Interviewer: What surface of the target does the binder cover?

Designer: A patch made of two helical stretches and nearby loops on a YCII-related domain-containing protein from Pseudomonadota. The binder is an antibody Fv. Its structures are predicted, and every change in binding comes from a computer model's assessment of those interfaces, not from measurement.

Interviewer: The target sequence is: MSEVRARVRPSHRIWLREHPGHAINVVHGGPLLDTQGAMDGTLLVVQAAHIDDVHAFVAHDPYVQAGLFAELSVRTWEWTLGRGTS

The starting antibody is: VH: QVQLQESGPGLVKPSETLSLTCTVSGSSGSYYFWHWVRQPPGKGLEGLGVIDGFGGTYYNSALMSRVTISKDNSKSQVSLKMSSLTAADTAVYYCARRSAGSFTVVWGQGTTVTVSS VL: DIQMTQSPSSLSASLGDRVTISCSASQGILNFLNWYQQKPDGTVKLLIYYTDNLESGVPSRFSGSGSGTDYTLTISSLQPEDIATYYCQQNFLLPWTFGGGTKLEIK

Predicted structure:
Amino acid sequence: MSEVRARVRPSHRIWLREHPGHAINVVHGGPLLDTQGAMDGTLLVVQAAHIDDVHAFVAHDPYVQAGLFAELSVRTWEWTLGRGTS
Amino acid sequence: QVQLQESGPGLVKPSETLSLTCTVSGSSGSYYFWHWVRQPPGKGLEGLGVIDGFGGTYYNSALMSRVTISKDNSKSQVSLKMSSLTAADTAVYYCARRSAGSFTVVWGQGTTVTVSS
Amino acid sequence: DIQMTQSPSSLSASLGDRVTISCSASQGILNFLNWYQQKPDGTVKLLIYYTDNLESGVPSRFSGSGSGTDYTLTISSLQPEDIATYYCQQNFLLPWTFGGGTKLEIK
């Protein structure tokens, strides 16, 4: 599992930065961590006009295509606090 | 043990619409890719399309005007509809499924559809 | 759609032979390439995922390799139960697409 993840990671990082054909913008991203501080998932904040564009973007994530995530969810979220912080 | 079973009519007339269902048993989890695949007699596997865990559909571009894939999560079912049938659509039709958290692809046994007047 | 070209379309080999099957994609697929085995009864099983990872229960005589657009399935020592048709499939872009298949027969 971790060996496959390491091999797919470069493709996943390209997918985060270069998403031709998807009308979305990735604003933030980072690993979710377990209680031991190890990576156990990922969290993305994405701007899009339509949630269906986000669904298609996620379906093409190399990690998703490689079968690396047991659970996926997408929810709309309104950013109200913390805008413009570094 | 996850099992997939295709069901639908075995014989359909030209110009009619094919309607198949794929029912899953023994399943857990919430996000799956479902794939409909057919195989005409003596020929290779041909993907018809995929439906993802959020309901997005991605069709074979040569067939997309005639194919609709849908799912009903409450019945653990995925459906295929194909309109304007001809004899060239005679084939074994398979459903297949893959979860986002597994490399395993599960195939159904296949169902034979004959298009004949 | 990504076109997958598979060769040869059929192959006859003796027991114990090393068999290779080639698969070519119309664009780079970044190693998102699976191999399937279809037995004569029509049963389809995944053999190899992500170019070179064996599915659980698949004998070690099967191996995969390749990158970019060009990929290979190898059977190191052909056994009688390997009589089947083999398909490559890309899972880089939706919809997923298959190669034309390679029918393998024992001499």
């Amino acid at each position: 599992m971790s060996e496959v993840r390491a091999r797919v990671r470069p493709s996943h990082r390209i997918w985060l930065r270069e998403h031709p054909g998807h009308a979305i913008n990735v604003v933030h991203g980072g690993p979710l961590l377990d209680t031991q501080g190890a990576m156990d998932g990922t969290l993305l904040v994405v701007q899009a006009a339509h949630i269906d564009d986000v669904h298609a973007f996620v379906a093409h994530d190399p990690y998703v295509q490689a079968g690396l995530f047991a659970e996926l969810s997408v929810r709309t979220w309104e950013w109200t606090l913390g805008r413009g912080t570094s | 043990q996850v099992q997939l079973q295709e069901s639908g009519p075995g014989l359909v007339k030209p110009s009619e619409t094919l309607s198949l269902t794929c029912t899953v048993s023994g399943s857990s989890g919430s996000y799956y890719f479902w794939h409909w695949v057919r195989q005409p007699p003596g020929k290779g596997l041909e993907g018809l399309g995929v439906i993802d865990g959020f309901g997005g559909t991605y069709y074979n571009s040569a067939l997309m005007s005639r194919v609709t894939i849908s799912k009903d999560n409450s019945k653990s079912q995925v459906s295929l509809k194909m309109s304007s049938l001809t004899a060239a659509d005679t084939a074994v039709y398979y459903c297949a499924r893959r979860s986002a958290g597994s490399f395993t692809v599960v195939w159904g046994q296949g169902t034979t559809v004959t298009v004949s007047s | 759609d990504i076109q997958m070209t598979q060769s040869p379309s059929s192959l006859s080999a003796s027991l114990g032979d090393r068999v290779t099957i080639s698969c070519s994609a119309s664009q780079g697929i970044l190693n998102f390439l699976n191999w399937y085995q279809q037995k004569p009864d029509g049963t389809v099983k995944l053999l190899i995922y992500y170019t070179d990872n064996l599915e659980s229960g698949v004998p070690s005589r099967f191996s995969g390799s390749g990158s970019g657009t060009d990929y290979t399935l190898t059977i190191s020592s052909l056994q009688p139960e390997d009589i089947a048709t083999y398909y490559c499939q890309q899972n880089f872009l939706l919809p997923w697409t298959f190669g034309g298949g390679t029918k393998l027969e024992i001499k």

How do we tell the residues apart?

Designer: HC and LC mark the antibody's heavy and light chains, each numbered sequentially rather than by an antibody scheme. Residues without a chain label are the target's. Each mutant is made from, and compared with, the incumbent, the best design so far.

Interviewer: What happens with HC Arg98 to Asn?

Designer: This CDR-H3 arginine hydrogen-bonds to the backbone of Val64 and Gln65 and rests against Gln65. Predicted affinity is far lower without it. The model cannot place the mutant reliably, perhaps because asparagine is too short to reach those backbone carbonyls.

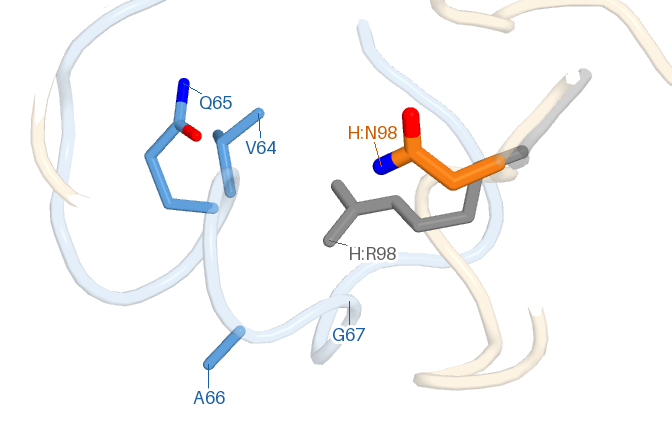
HC Arg98 to Asn beside target Val64 and Gln65, with the old side chain gray, the new one orange and the target blue. Here and below, any dashes link polar atoms that lie close in one sampled model; the discussion ignores those that don't recur across predictions.

Interviewer: And LC Phe32 to Gly with LC Tyr50 to Gly?

Designer: The CDR-L1 phenylalanine lies against Pro62, Gln65 and Ala66, and the CDR-L2 tyrosine against Arg7 and Val8. The pair is predicted to impair binding severely. No dependable complex emerges, plausibly because glycines leave both helical surfaces uncovered.

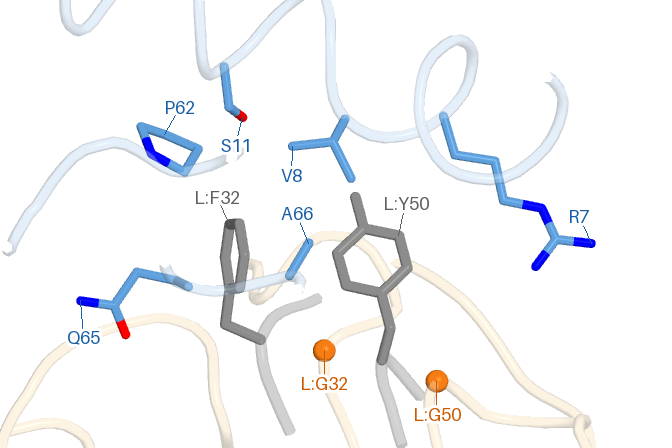
LC Phe32 to Gly and LC Tyr50 to Gly near target Arg7, Val8, Pro62, Gln65 and Ala66.

Interviewer: What about HC Ala100 to Ser with HC Ser102 to Pro?

Designer: Both sit in CDR-H3 and make backbone hydrogen bonds, the alanine to Leu68 and Phe69, the serine to Gly67. Predicted affinity increases, and this becomes the incumbent. HC Ser100 has no consistent partner and HC Phe54 leaves Val58, but HC Pro102 meets Met1, Val4 and Leu68. Its ring may suit that nonpolar patch and stiffen the loop, though neither mutation is tested alone.

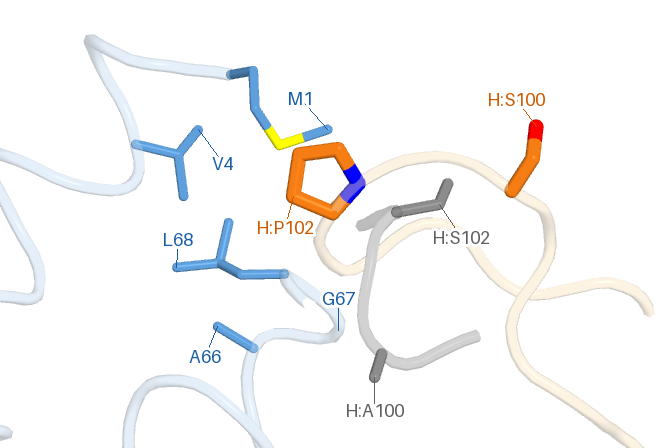
HC Ala100 to Ser and HC Ser102 to Pro near target Met1, Val4, Gly67 and Leu68, with the old binder overlaid on the new pose.

Interviewer: Suppose we take HC Pro102 to Ser and LC Leu93 to Lys.

Designer: The proline has those nonpolar contacts, while the CDR-L3 leucine only grazes His60. This mutant is less likely to bind, by the model. The serine regains its Gly67 bond, HC Arg98 settles against Gln65, and the lysine also just brushes His60. That fits a useful proline, but the lysine could share the blame.

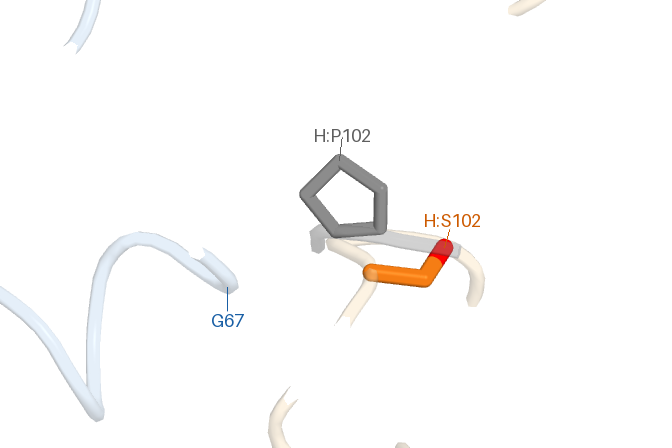
HC Pro102 to Ser beside target Gly67, with the old binder overlaid on the new pose.

Interviewer: How about HC Tyr31 to Trp and HC Phe33 to Arg, in CDR-H1?

Designer: The tyrosine contacts Val64 and Leu72, with a backbone bond to Ala70. The phenylalanine covers Ala59, Val64 and Gln65. Predicted affinity decreases sharply, and the binder's placement becomes uncertain. A larger ring may crowd the site, or a charge may be unwelcome on this largely nonpolar surface.

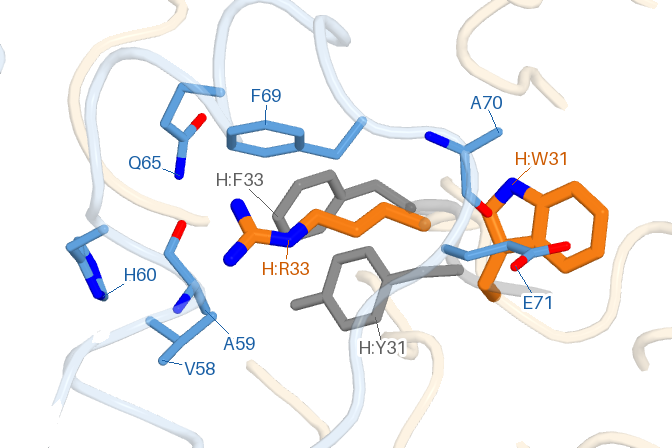
HC Tyr31 to Trp and HC Phe33 to Arg, overlaid on the earlier pose near target Ala59, Gln65 and Ala70.

Interviewer: In CDR-H2, what of HC Phe54 to Val with HC Tyr58 to Phe?

Designer: The phenylalanine spans His55, Leu72, Ser73 and Val74, and the tyrosine touches His60. Predicted affinity is much lower. Valine keeps only His55 and Leu72, while HC Phe58 reaches Ala56, Ala59 and His60. I suspect the lost coverage of Ser73 and Val74, although the missing hydroxyl may matter too.

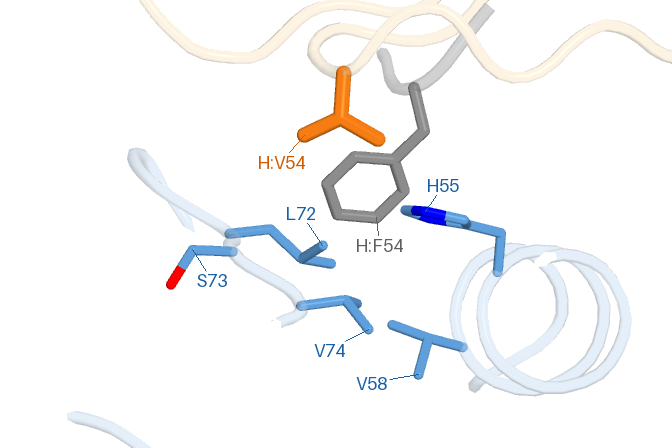
HC Phe54 to Val near target His55, Leu72, Ser73 and Val74.

Interviewer: And HC Asp52 to Asn with HC Phe54 to Thr?

Designer: The aspartate skims His55 and Ala59, beside that same broad phenylalanine contact. These mutations are predicted to impair binding greatly, leaving no trustworthy arrangement. Like valine, threonine is probably too small to replace the ring, but the aspartate's charge disappears as well.

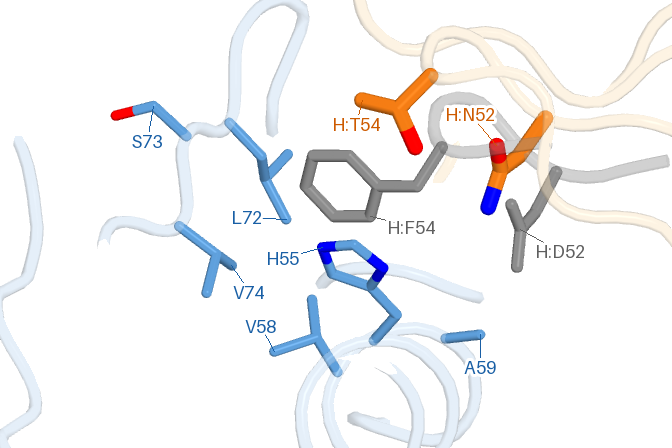
HC Asp52 to Asn and HC Phe54 to Thr, overlaid on the earlier pose near target His55, Ala59, Leu72 and Val74.

Interviewer: What does HC Tyr31 to Arg do alongside HC Phe103 to Leu?

Designer: The tyrosine sits against Val64 and Leu72. The CDR-H3 phenylalanine contacts Val4, Val8 and Ala66, also bonding to Ala66 through its backbone. By the model, the mutant is far less likely to bind. Its position is unresolved, and losing either ring could plausibly loosen the nonpolar fit.

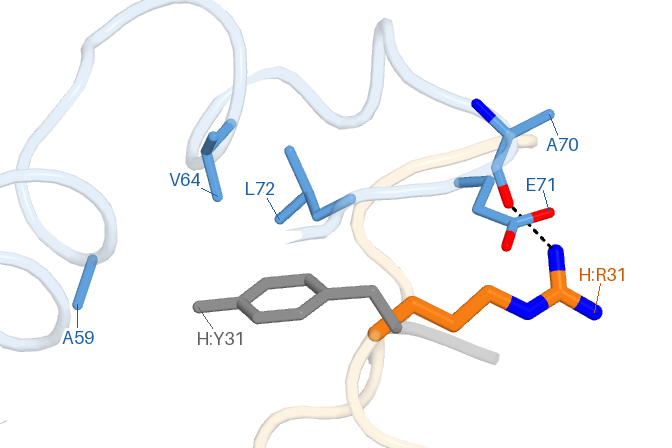
HC Tyr31 to Arg near target Val64, Ala70 and Leu72.

Interviewer: And LC Phe92 to Thr alone?

Designer: This CDR-L3 ring makes only glancing contact with His60 and Gln65. Predicted affinity is about the same, so the incumbent stays. The threonine's backbone bonds to Gln65, and HC Ser100 bonds to the Ala70 backbone. The ring seems to contribute little here.

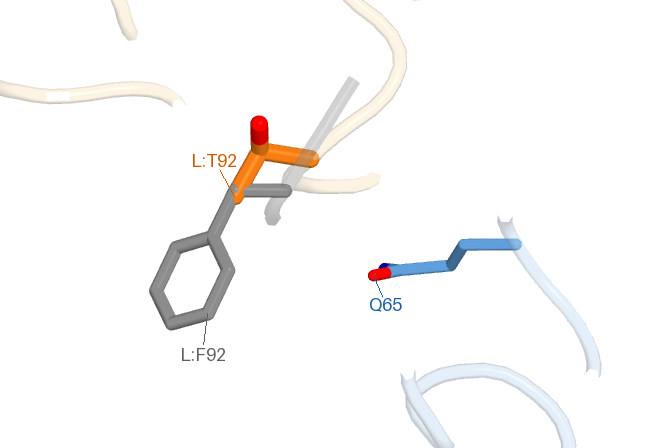
LC Phe92 to Thr beside target Gln65.

Interviewer: What about HC Asp52 to Asn with HC Arg98 to Lys?

Designer: The aspartate lightly touches His55 and Ala59, and the arginine bonds to the Gln65 backbone. Predicted affinity decreases steeply, with no reliable docking. Lysine keeps the charge but lacks arginine's flat, branched set of hydrogen-bond donors, which may be what counts. However, both mutants carrying HC Asn52 fare badly, so it remains a suspect.

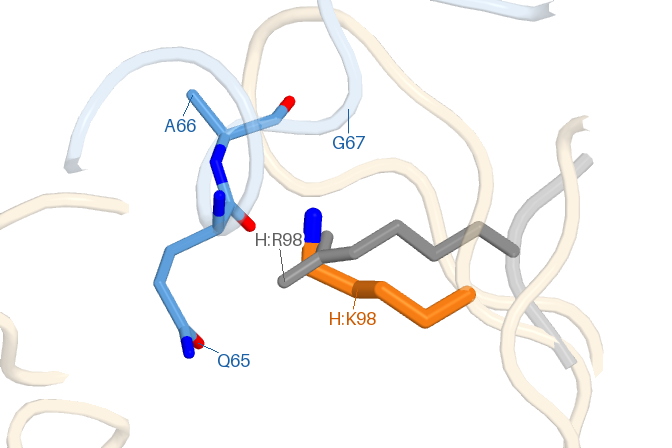
HC Arg98 to Lys, overlaid on the earlier pose near target Gln65, Ala66 and Gly67.

Interviewer: How does HC Tyr31 to Phe fare with HC Pro102 to Tyr?

Designer: The tyrosine contacts Val64, Leu72 and Ala70, and the proline Met1, Val4 and Leu68. Predicted affinity is far lower. The model finds no convincing complex. Removing a hydroxyl looks milder than putting a bulky ring in proline's place, but their effects cannot be separated.

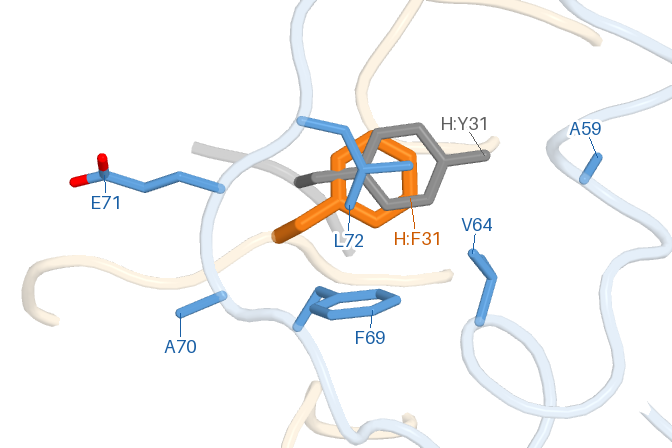
HC Tyr31 to Phe, overlaid on the earlier pose near target Val64, Ala70 and Leu72.

Interviewer: Take LC Asn31 to Gly with LC Leu94 to Phe.

Designer: The CDR-L1 asparagine has no regular target contact. The CDR-L3 leucine leans on His60 and bonds to it through its backbone. The pair is predicted to improve binding and becomes the incumbent. The phenylalanine spreads over Ala59, His60 and Gln65, and HC Ser100 bonds to the Ala70 backbone. Wider coverage is the likely reason, though the glycine, still out of contact, could help indirectly.

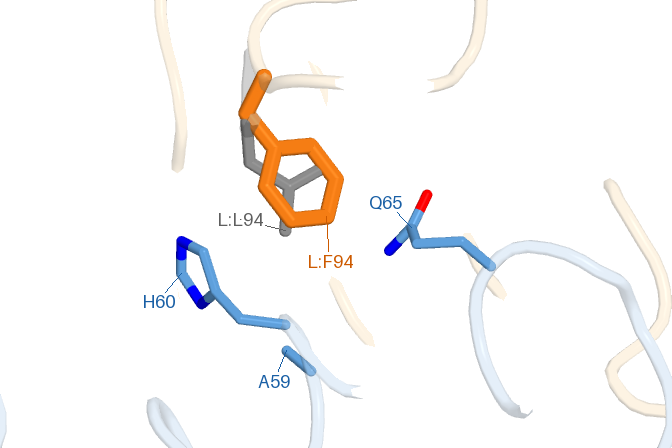
LC Leu94 to Phe near target Ala59, His60 and Gln65.

Interviewer: What about HC Gly56 to Leu?

Designer: This CDR-H2 glycine has no lasting contact with the target. Predicted affinity is essentially unchanged, and the mutation is not kept. Leucine reaches the target's Asp52, His55 and Ala56, but that partly polar patch may offer it little reward.

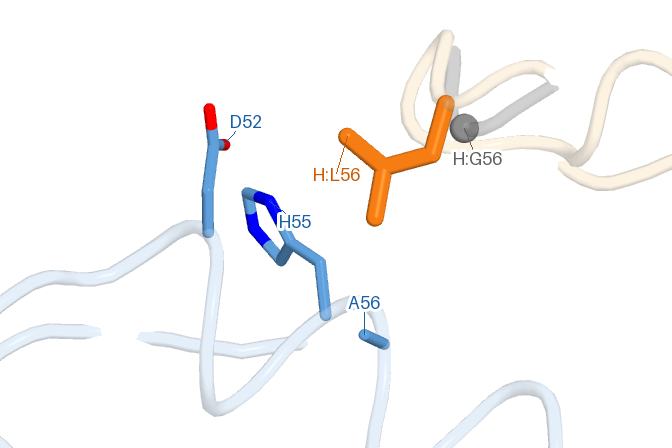
HC Gly56 to Leu near target Asp52, His55 and Ala56.

Interviewer: And HC Gly101 to Ala with LC Phe94 to Asn?

Designer: The CDR-H3 glycine makes a backbone bond with Phe69, and the phenylalanine covers Ala59, His60 and Gln65. Predicted affinity is much lower. Alanine touches Phe69 and Ala70, while asparagine hardly reaches the ring's former partners. LC Phe92 gains a backbone bond to Gln65, but HC Arg98 loses its bond there, and HC Ser100 loses those to Phe69 and Ala70. Both a disturbed loop and thinner coverage could contribute.

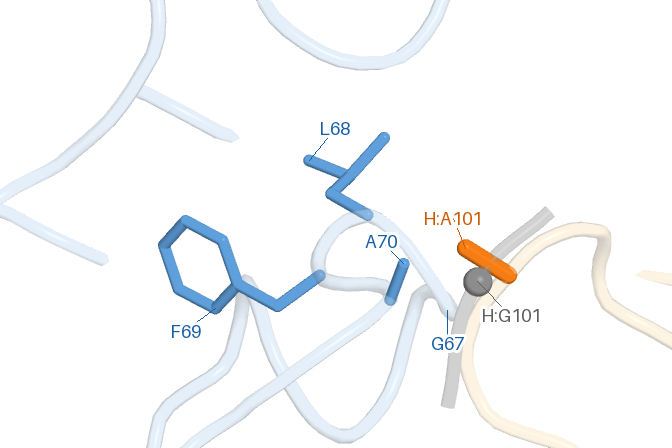
HC Gly101 to Ala near target Gly67, Leu68, Phe69 and Ala70.

Interviewer: What happens with LC Asn91 to Tyr?

Designer: This CDR-L3 asparagine hydrogen-bonds to the Gln65 backbone. Predicted affinity is higher, making this the incumbent. The tyrosine lies against Gln65 instead. HC Ser100 and HC Gly101 shift from the Phe69 region to Gly67, HC Tyr31 gains contact with Val64, and HC Phe54 leaves Ser73. The ring apparently fills the space by Gln65 well enough to outweigh the lost bond.

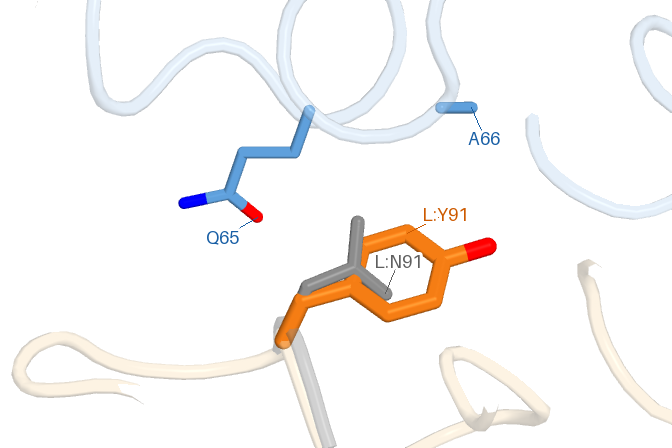
LC Asn91 to Tyr near target Gln65 and Ala66.

Interviewer: And LC Tyr50 to Val?

Designer: The tyrosine stretches across Val4, Arg7 and Val8. Predicted affinity decreases. Valine retains only Val4, suggesting that a nonpolar side chain here also needs the reach to span the helix.

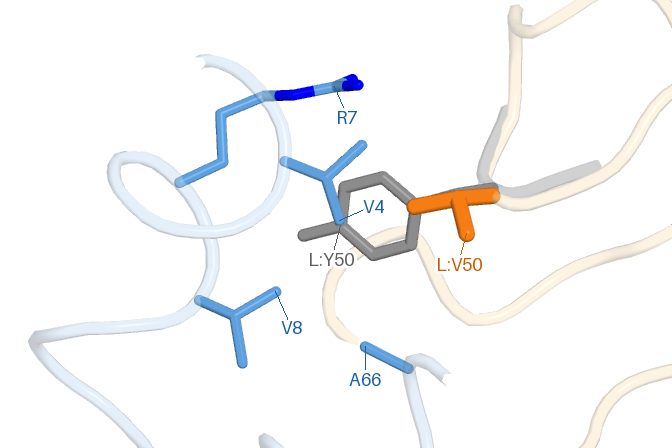
LC Tyr50 to Val near target Val4, Arg7 and Val8.

Interviewer: What about HC Gly56 to Leu with HC Gly101 to Arg?

Designer: The first glycine is out of contact, and the second now bonds to the Gly67 backbone. This mutant is less likely to bind, by the model. Leucine meets the same patch as before. Arginine keeps the bond and adds Leu68, Phe69 and Ala70, while HC Asp52 loses Ala59. Since leucine alone is neutral in the previous incumbent, arginine is the likelier cause, perhaps by bringing bulk and charge to a nonpolar loop.

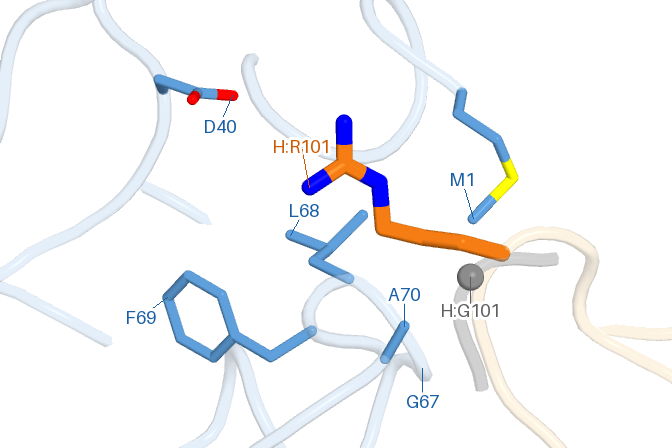
HC Gly101 to Arg near target Gly67, Leu68, Phe69 and Ala70.

Interviewer: And HC Gly101 to Ala with LC Leu30 to Tyr?

Designer: The glycine bonds to Gly67, and the CDR-L1 leucine just grazes Ser11. The combination is predicted to impair binding severely, and no credible placement results. The loop may need glycine's backbone freedom, although every replacement at HC 101 comes with another mutation.

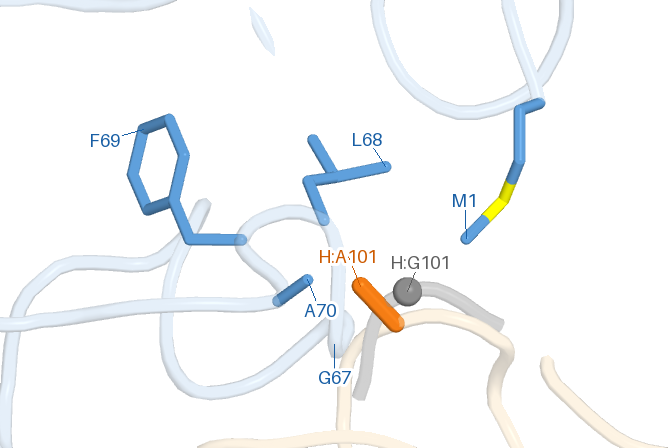
HC Gly101 to Ala, overlaid on the earlier pose near target Gly67, Leu68 and Phe69.

Interviewer: Which design comes out best overall?

Designer: The one carrying HC Ala100 to Ser, HC Ser102 to Pro, LC Asn31 to Gly, LC Asn91 to Tyr and LC Leu94 to Phe. Its predicted affinity is far higher than the starting antibody's, with moderate confidence in the interface. Its sequence is: VH: QVQLQESGPGLVKPSETLSLTCTVSGSSGSYYFWHWVRQPPGKGLEGLGVIDGFGGTYYNSALMSRVTISKDNSKSQVSLKMSSLTAADTAVYYCARRSSGPFTVVWGQGTTVTVSS VL: DIQMTQSPSSLSASLGDRVTISCSASQGILGFLNWYQQKPDGTVKLLIYYTDNLESGVPSRFSGSGSGTDYTLTISSLQPEDIATYYCQQYFLFPWTFGGGTKLEIK

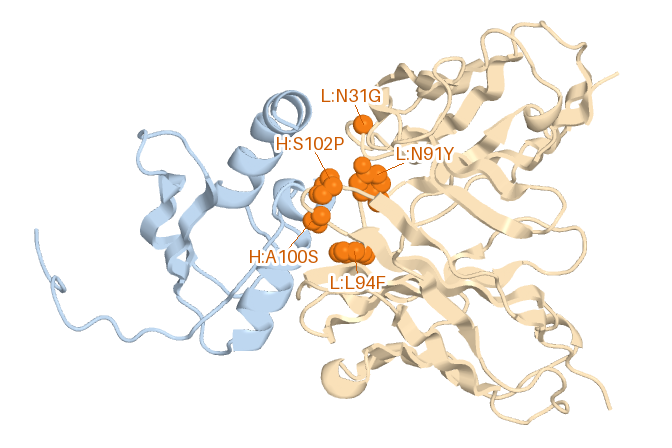
The whole final complex, with the target pale blue, the binder pale orange and side chains that differ from the start as orange spheres.

Interviewer: So what does this target want from a binder?

Designer: The predictions favor aromatic rings over its helices and adjoining loop: LC Tyr91 on Gln65, LC Phe94 on His60, LC Phe32 around Pro62 and Ala66, and LC Tyr50 across Val4, Arg7 and Val8, with LC Asp52 forming a salt bridge to Arg7. They also favor keeping HC Tyr31 and HC Phe33 by Val64, HC Phe54 between His55 and Val74, and HC Phe103 on Ala66, though that evidence comes from paired mutations.

In CDR-H3, they favor HC Arg98 bonding to the backbone of Val64 and Gln65, probably glycine at HC 101, and proline at HC 102, although the proline's contacts do not persist in the final model. They argue against shrinking the well-seated rings, replacing that arginine, or crowding the CDR-H3 tip. Extra contact alone, as at HC 56, brings no predicted gain.